An arginine on a loop stood out in this site on a bacterial DUF2799 domain-containing protein, flanked by helices that offered both nonpolar and charged side chains. The binder was a 64-residue miniprotein with three helices. Every complex described here was modeled, and every binding outcome was predicted from those models rather than measured.

Target sequence: MKRNVFLLLILLLAGCATLSREQCQQGDWFGIGMTDGLGGEQASRLEQHVRACAEYGLPVDRQHYFAGRDQGLREYCRYANAFVTGLAGSRYQHVCPPAIDATFAHYNQAAYEVYRIKQELASVDGQISSVEDRLRDSGLSKDRRRELRQELRELDRRYDRLRADLHDSQRYLEHLMDESRSRHSP

Starting binder sequence: MRNSDDDDIDYIILKTALKEYKKTMKEMKNKPSSELWELYIFLNRFIDEYDNPDVVYKAFLDVL

This is the structural model for those sequences.
């Protein structure tokens, strides 16, 4: 039980796939690096790969890994990608060159804020549905029904505020997207 | 000059490309291959270079 729960927790906490024995044996370290670079992974991601392949007694090729990662990062480190990745829920990990790092972070953060508010809206919508379902119980006391209706009103107000915040964050993001095109114009 | 029908077509194209972009990134992380990298790079650049920025913004906000 504890071992199986521990393995499940490790997989959930990783958030990224751990290399399989087959991947470690195939030894496509340029390809593994390319995938990490395209995903904006920190260089320390290699140490996770070292540990994964060490479980199988297999080495890693650091030189080919970093060659692949560097190439993937050249595709990752474009301002348009800061917006796309942020909107998709990926936080920037400060992997781009110093000259663009702060701007990329700013663009990604503004896009991530939109994602975050969308996630909160989905959560509040689920809570509203749950309270509405509980209010359908004909066995509720008058006091319990009153408490649930108060909770529903609070959730409705939070939902409305989050929708306004979403609209404002989307307008700000659109402004930054416009700015990014002007900043790169010769 | 573009009309509303052209923007609707652009939106459908961009929406499809963005959905495929999200799927390809997930698949690439799970089972990387050169075919998936090439598809991911193509989709990323196709979206980045698409010549209708207003529709690109709308598609970004609606799909992502």
């Amino acid at each position: 039980m504890k071992r199986n729960v521990f393995l499940l927790l490790i997989l959930l906490l990783a958030g990224c796939a751990t290399l399989s024995r087959e991947q470690c044996q195939q030894g496509d370290w340029f390809g593994i690096g390319m995938t990490d670079g395209l995903g904006g992974e920190q260089a320390s991601r290699l140490e996770q790969h070292v540990r994964a392949c060490a479980e199988y007694g297999l080495p890693v090729d650091r030189q080919h890994y970093f060659a692949g990662r560097d190439q993937g990062l050249r595709e990752y480190c474009r301002y348009a990608n800061a917006f796309v990745t942020g909107l998709a829920g990926s936080r920037y990990q400060h992997v781009c060159p110093p000259a663009i790092d702060a701007t990329f972070a700013h663009y990604n953060q503004a896009a991530y804020e939109v994602y975050r508010i969308k996630q909160e809206l989905a959560s509040v919508d689920g809570q509203i549905s749950s309270v509405e379902d509980r209010l359908r119980d004909s066995g509720l006391s008058k006091d319990r029904r009153r408490e649930l209706r108060q909770e529903l009103r609070e959730l409705d107000r939070r939902y409305d505020r989050l929708r306004a915040d979403l609209h404002d964050s989307q307008r700000y993001l659109e402004h930054l997207m416009d700015e990014s095109r002007s900043r790169h114009s010769p | 000059m573009r009309n509303s029908d052209d923007d609707d077509i652009d939106y459908i194209i961009l929406k499809t490309a963005l959905k495929e972009y999200k799927k390809t990134m997930k698949e690439m992380k799970n089972k990387p291959s050169s075919e998936l990298w090439e598809l991911y790079i193509f989709l990323n650049r196709f979206i980045d270079e698409y010549d209708n920025p207003d529709v690109v913004y709308k598609a970004f906000l609606d799909v992502l």

That arginine was the target's R78. In the starting design, binder helix 2 ran past it and over target M34 and L38. Helix 1 reached target T35, L38, N81 and V84, while helix 3 lay against V84, L87 and the helix bearing M177. Each step made one mutation in the current lead, the best design up to that point.

## Step 1: W37I

W37I, in binder helix 2, was predicted to be tolerated, with no real change in rank. Tryptophan had rested on target G31, M34 and L38 and hydrogen-bonded to T35. Isoleucine kept only M34 and L38, suggesting that this nonpolar contact was sufficient. The lead retained W37.

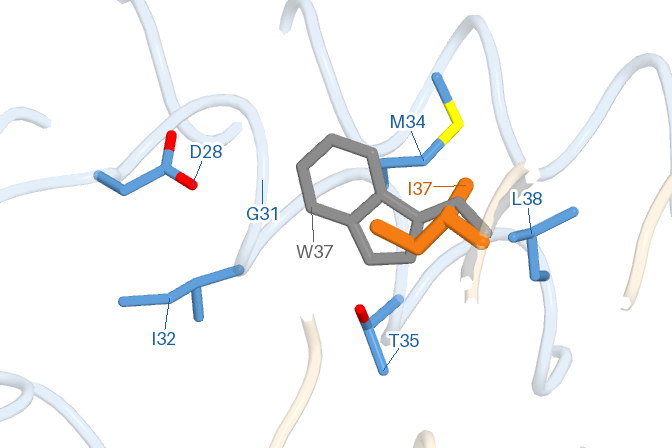
W37I is shown with the old side chain in gray, the new one in orange, and target residues including G31, M34, T35 and L38 in blue. These views use one predicted model apiece and draw its polar contacts as dashes; only those that persist from model to model count as bonds in the text.

## Step 2: D48K

D48K, also in helix 2, ranked far lower and was dropped. Aspartate had formed a salt bridge with target R78 and touched A80, whereas the lysine variant could not be placed reliably. Reversing the charge probably turned attraction to the arginine into repulsion.

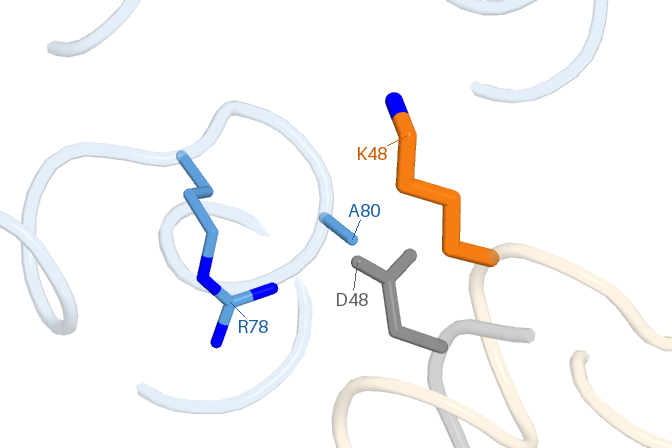
D48K is laid onto the earlier design's pose beside target R78 and A80.

## Step 3: Y21I

In helix 1, Y21I was predicted to be severely damaging, so tyrosine stayed. It had hydrogen-bonded to target N81 and leaned on V84. The variant's binding geometry was uncertain, but a short, beta-branched side chain may have lacked the reach for this surface.

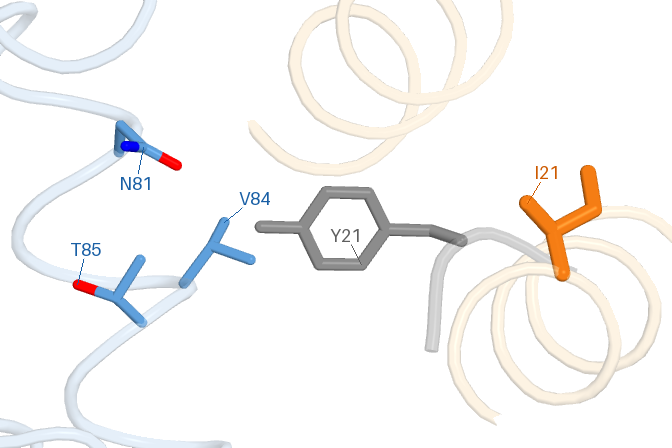
Y21I is superimposed on the earlier pose, with target N81, V84 and T85.

## Step 4: M28Y

M28Y, further along helix 1, was computed to be unfavorable and was set aside. Methionine had fitted against target T35 and L38, while tyrosine gave no dependable arrangement. A rigid ring may have been harder to accommodate than a flexible chain.

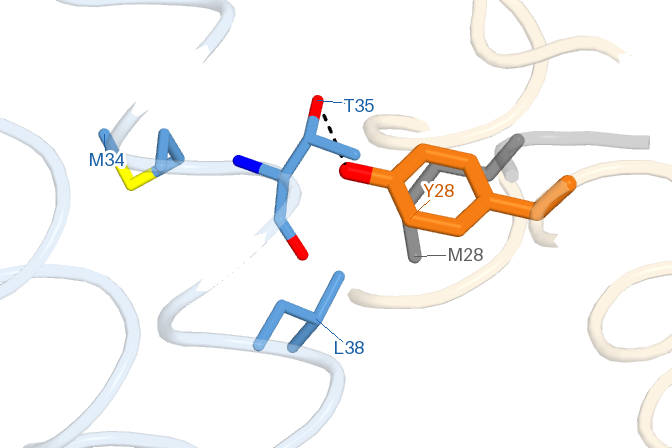
M28Y appears with target M34, T35 and L38.

## Step 5: I41N

The helix 2 mutation I41N was inferior by the score and was not kept. Isoleucine had packed against target L38 and E75, but asparagine found no stable partner, and the binder shifted. New contacts formed through binder S33, L36 and W37, while others disappeared, including the salt bridge from binder R45 to target E75. Nonpolar bulk here probably helped seat the helix.

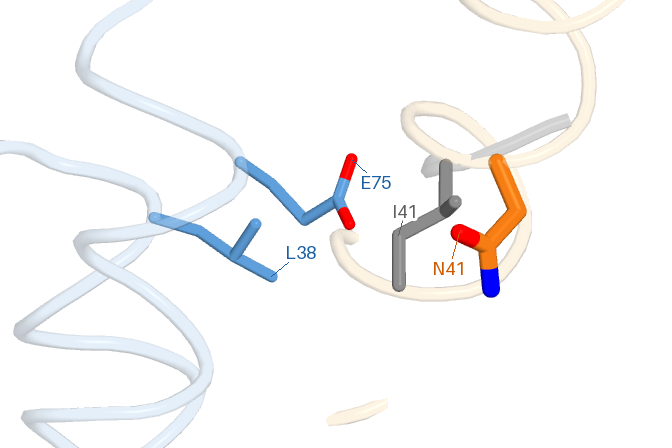
I41N is shown near target L38 and E75.

## Step 6: P32Y

P32Y, in the loop between the first two binder helices, was predicted to impair binding greatly and was discarded. Proline had touched target T35, and the tyrosine variant had no trustworthy placement. Loss of proline's backbone constraint, or crowding by the larger ring, could have been responsible.

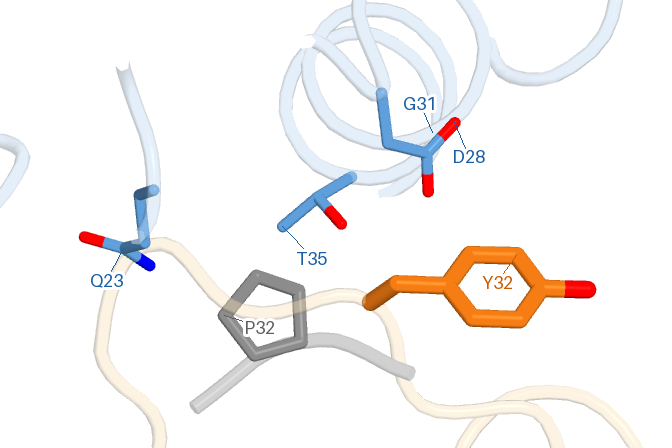
P32Y is overlaid on the earlier pose, with target Q23, D28, G31 and T35.

## Step 7: N44I

N44I, in helix 2, ranked higher and became the current lead. Asparagine had hydrogen-bonded to target R78 and N81, whereas isoleucine only grazed those residues and E75. Elsewhere, binder D48 gained packing against R78, binder E49 formed a salt bridge with it, and binder F60 reached target F83. The benefit may therefore have been indirect, arising from how the helix settled.

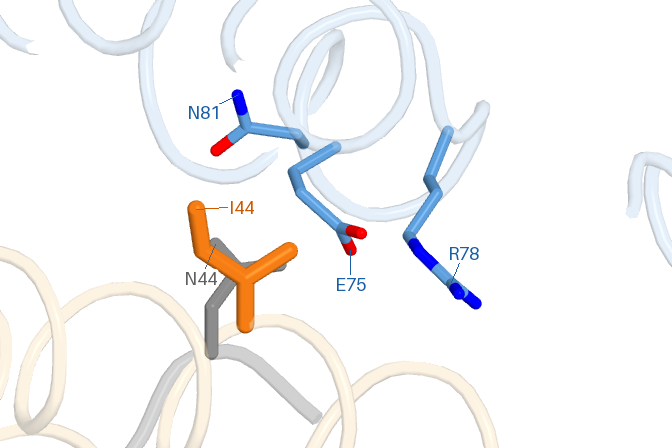
N44I appears among target E75, R78 and N81.

## Step 8: Y57K

In helix 3, Y57K was predicted to improve binding and was carried forward. Tyrosine had lain against target M177 and D178, hydrogen-bonding to their backbone. Lysine packed along both, reached E174 and formed a salt bridge with D178. A positive tip on a long hydrocarbon stem plausibly suited this acidic stretch.

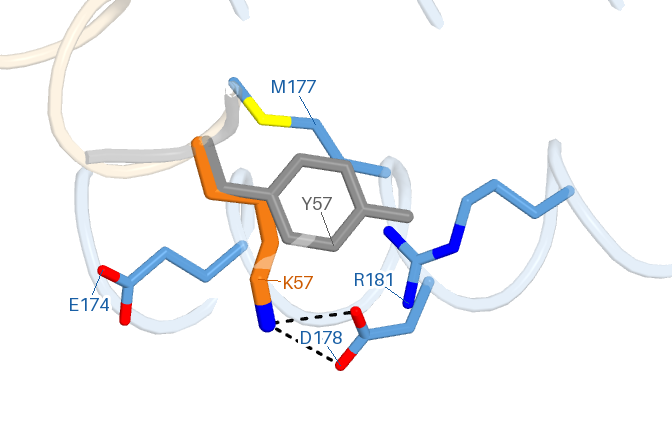
Y57K is shown with target E174, M177, D178 and R181.

## Step 9: F60K

F60K, a turn further along helix 3, was computed to be highly unfavorable and was rejected. Phenylalanine had nestled among target F83, V84 and M177, and modeling gave no clear position for lysine. Burying a charge in that hydrophobic patch was probably costly.

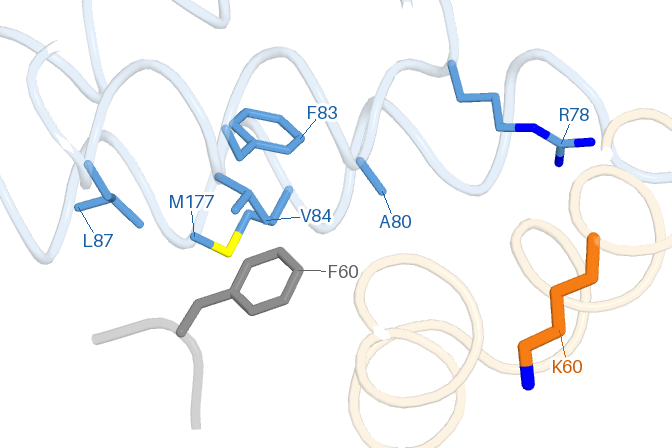
F60K is laid onto the earlier pose near target F83, V84, L87 and M177.

## Step 10: Y40M

The helix 2 mutation Y40M was superior by the score and joined the current lead. Both side chains contacted target L38, so the differences lay nearby. Binder M25, M28 and W37 gained contacts with target G39, T35 and F30, respectively, while W37 left L38. Flexible methionine may have let its neighbors fit more closely.

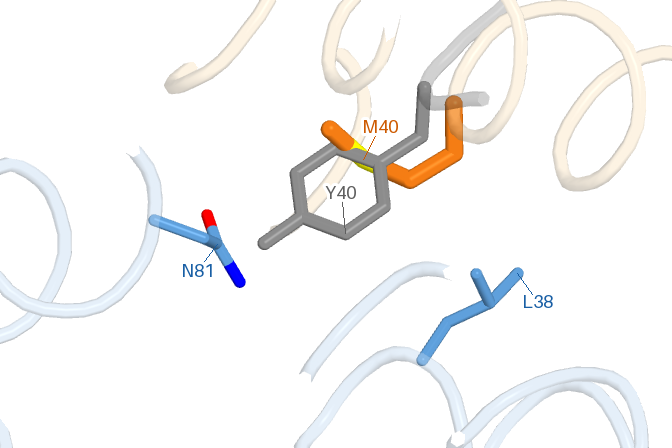
Y40M appears beside target L38 and N81.

## Step 11: F60L

F60L ranked about level with the current lead, which kept phenylalanine. The ring by then touched target F83, V84, L87 and M177, while leucine reached only M177. Nonpolar character apparently mattered more here than the extent of contact.

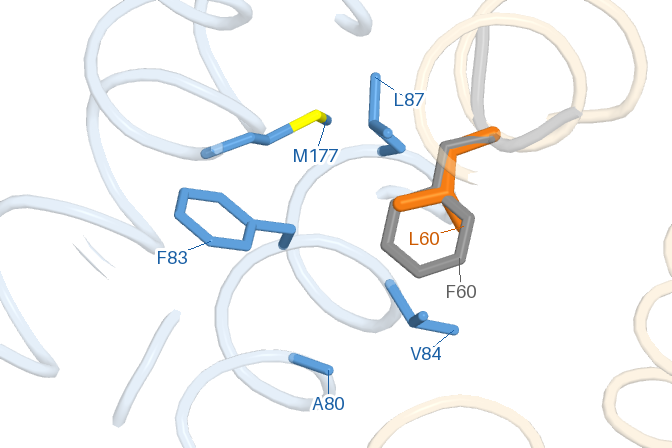
F60L is shown with target A80, F83, V84, L87 and M177.

## Step 12: R45K

In helix 2, R45K was computed to be neutral and was not adopted. Lysine lost arginine's salt bridge to target E75 but still lay against E75 and R78, close to the latter's like charge. Binder Y21 also gained packing against target N81. That salt bridge seemed dispensable.

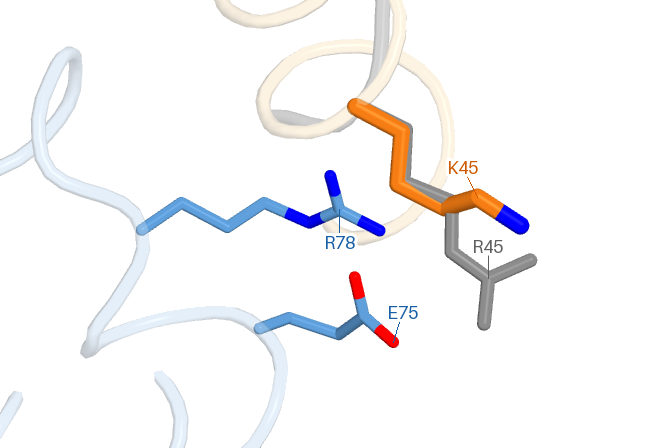
R45K appears next to target E75 and R78.

## Step 13: Y21W

Y21W was predicted to be tolerated without advantage, leaving the lead unchanged. Tryptophan gave up the hydrogen bond to target N81, kept V84 and extended to T85 and A88. Broader packing may have offset the lost polar contact.

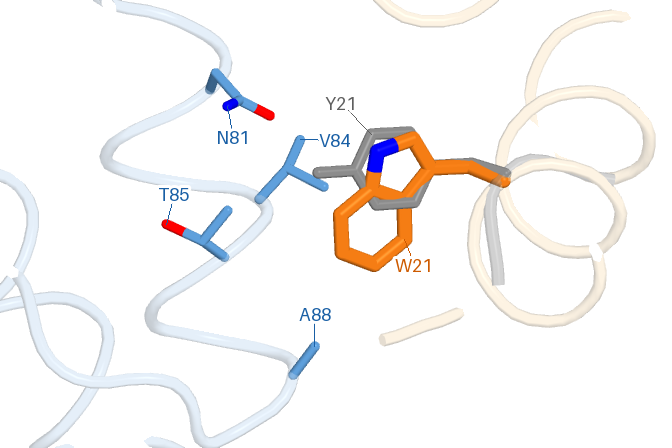
Y21W is shown with target N81, V84, T85 and A88.

## Step 14: P53E

P53E, early in helix 3, made little difference by the score, and proline remained. Either residue rested against target R181, and glutamate formed no salt bridge despite its complementary charge. Binder W37 lost contact with target F30 at no evident cost.

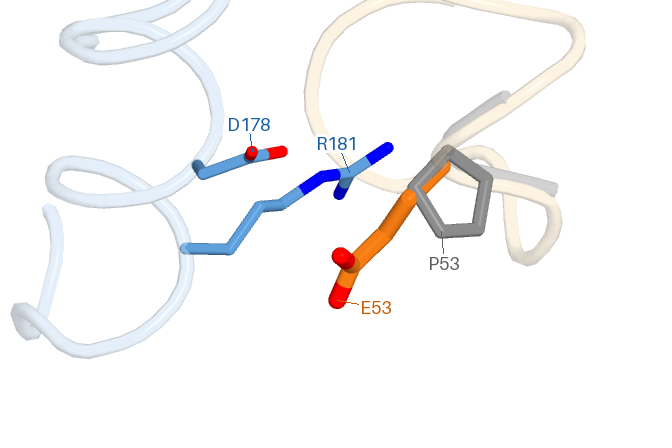
P53E appears near target D178 and R181.

## Step 15: F60R

F60R was predicted to impair binding severely and went no further. Arginine kept target V84 and M177 but lost F83 and L87. Binder R45 and D48 also stopped packing against target R78, and D48 lost its hydrogen bond to the A80 backbone. As with lysine, a positive charge seemed ill suited to this nonpolar patch.

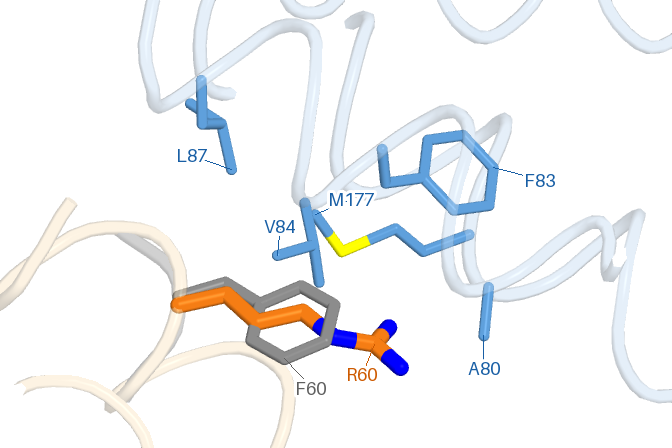
F60R is shown among target F83, V84, L87 and M177.

## Step 16: I41L

I41L ranked lower, so isoleucine was retained. Leucine preserved contact with target M34 and E75 but missed L38, while binder M25 and M28 parted from target G39 and L38, respectively. Since leucine is similarly hydrophobic, side-chain shape probably mattered too.

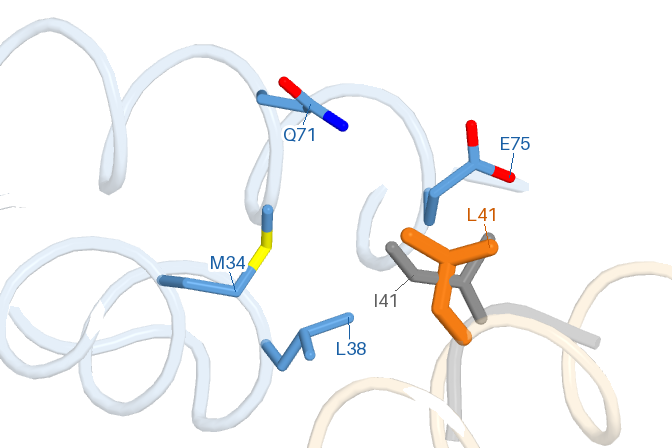
I41L appears with target M34, L38, Q71 and E75.

## Step 17: Y21K

With Y21K, predicted binding was essentially unchanged, and the lead kept tyrosine. Lysine reproduced both the hydrogen bond to target N81 and the packing against V84, and binder M25 gained target L38. Together with the other substitutions here, this suggested that reach counted for more than an aromatic ring.

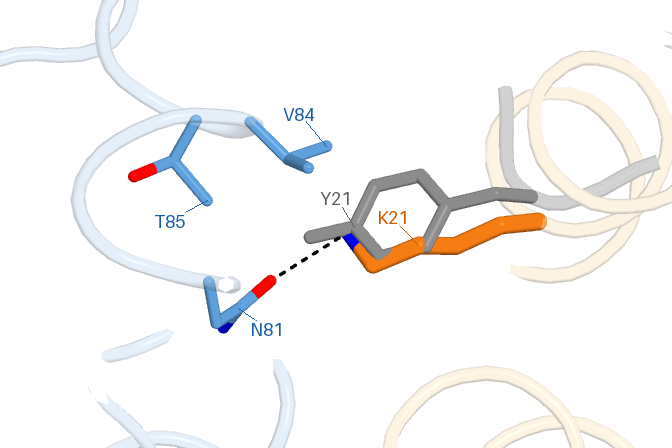
Y21K is shown beside target N81, V84 and T85.

## Step 18: I44A

I44A was far inferior by the score and was not carried forward. In the current lead, isoleucine rested on target E75, whereas alanine merely brushed R78. Binder W37 traded target F30 for L38, and binder M25 and M28 lost target G39 and L38, respectively. Isoleucine's bulk may have supported the surrounding interface despite its modest direct contact.

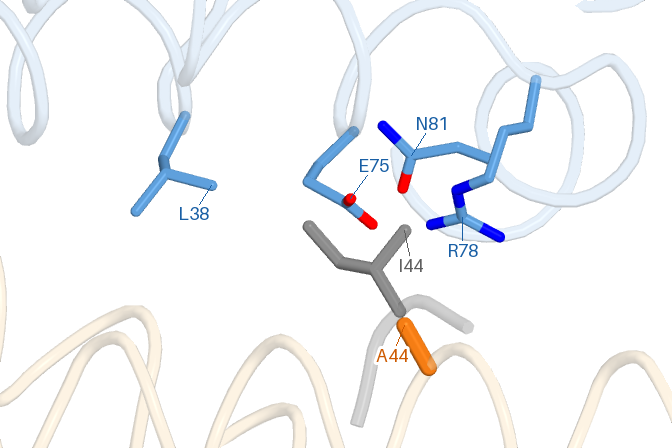
I44A appears with target L38, E75, R78 and N81.

## The resulting design

The best design overall carried Y40M/N44I/Y57K. It ranked far higher than the start, and its interface was predicted with confidence.

Final binder sequence: MRNSDDDDIDYIILKTALKEYKKTMKEMKNKPSSELWELMIFLIRFIDEYDNPDVVKKAFLDVL

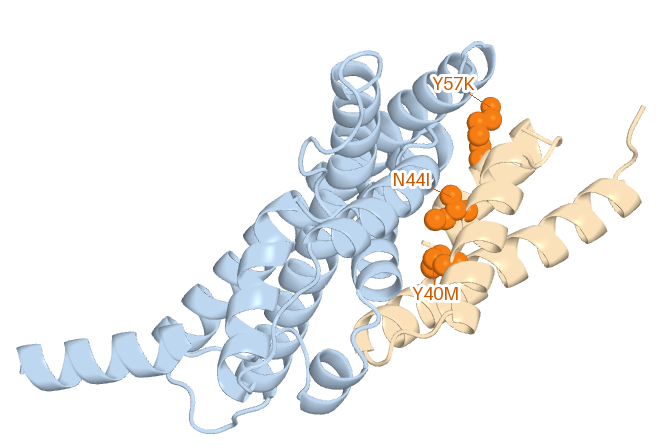
The final complex shows the target in pale blue and the binder in pale orange, with the Y40M/N44I/Y57K side chains as orange spheres.

## What this target wanted

Around target R78, the predictions favored acidic partners, supplied by binder D48 and E49, with the bulk of isoleucine nearby at position 44. Over target M34 and L38, they favored well-fitted nonpolar side chains: methionine at binder positions 28 and 40, isoleucine at 41, and either tryptophan or isoleucine at 37. Proline was preferred to tyrosine in the loop at 32.

The target's F83, V84, L87 and M177 patch called for a hydrophobic residue at binder position 60, where phenylalanine and leucine ranked alike. Lysine at binder position 57 suited the target's acidic E174 and D178. Position 21 appeared to need a long side chain that reached target V84, while the substitutions tried at 45 and 53 mattered little.

The predictions argued most strongly against positive charge at binder positions 48 and 60, isoleucine at 21, tyrosine at 32 and alanine at 44. They also disfavored tyrosine at 28 and either asparagine or leucine at 41.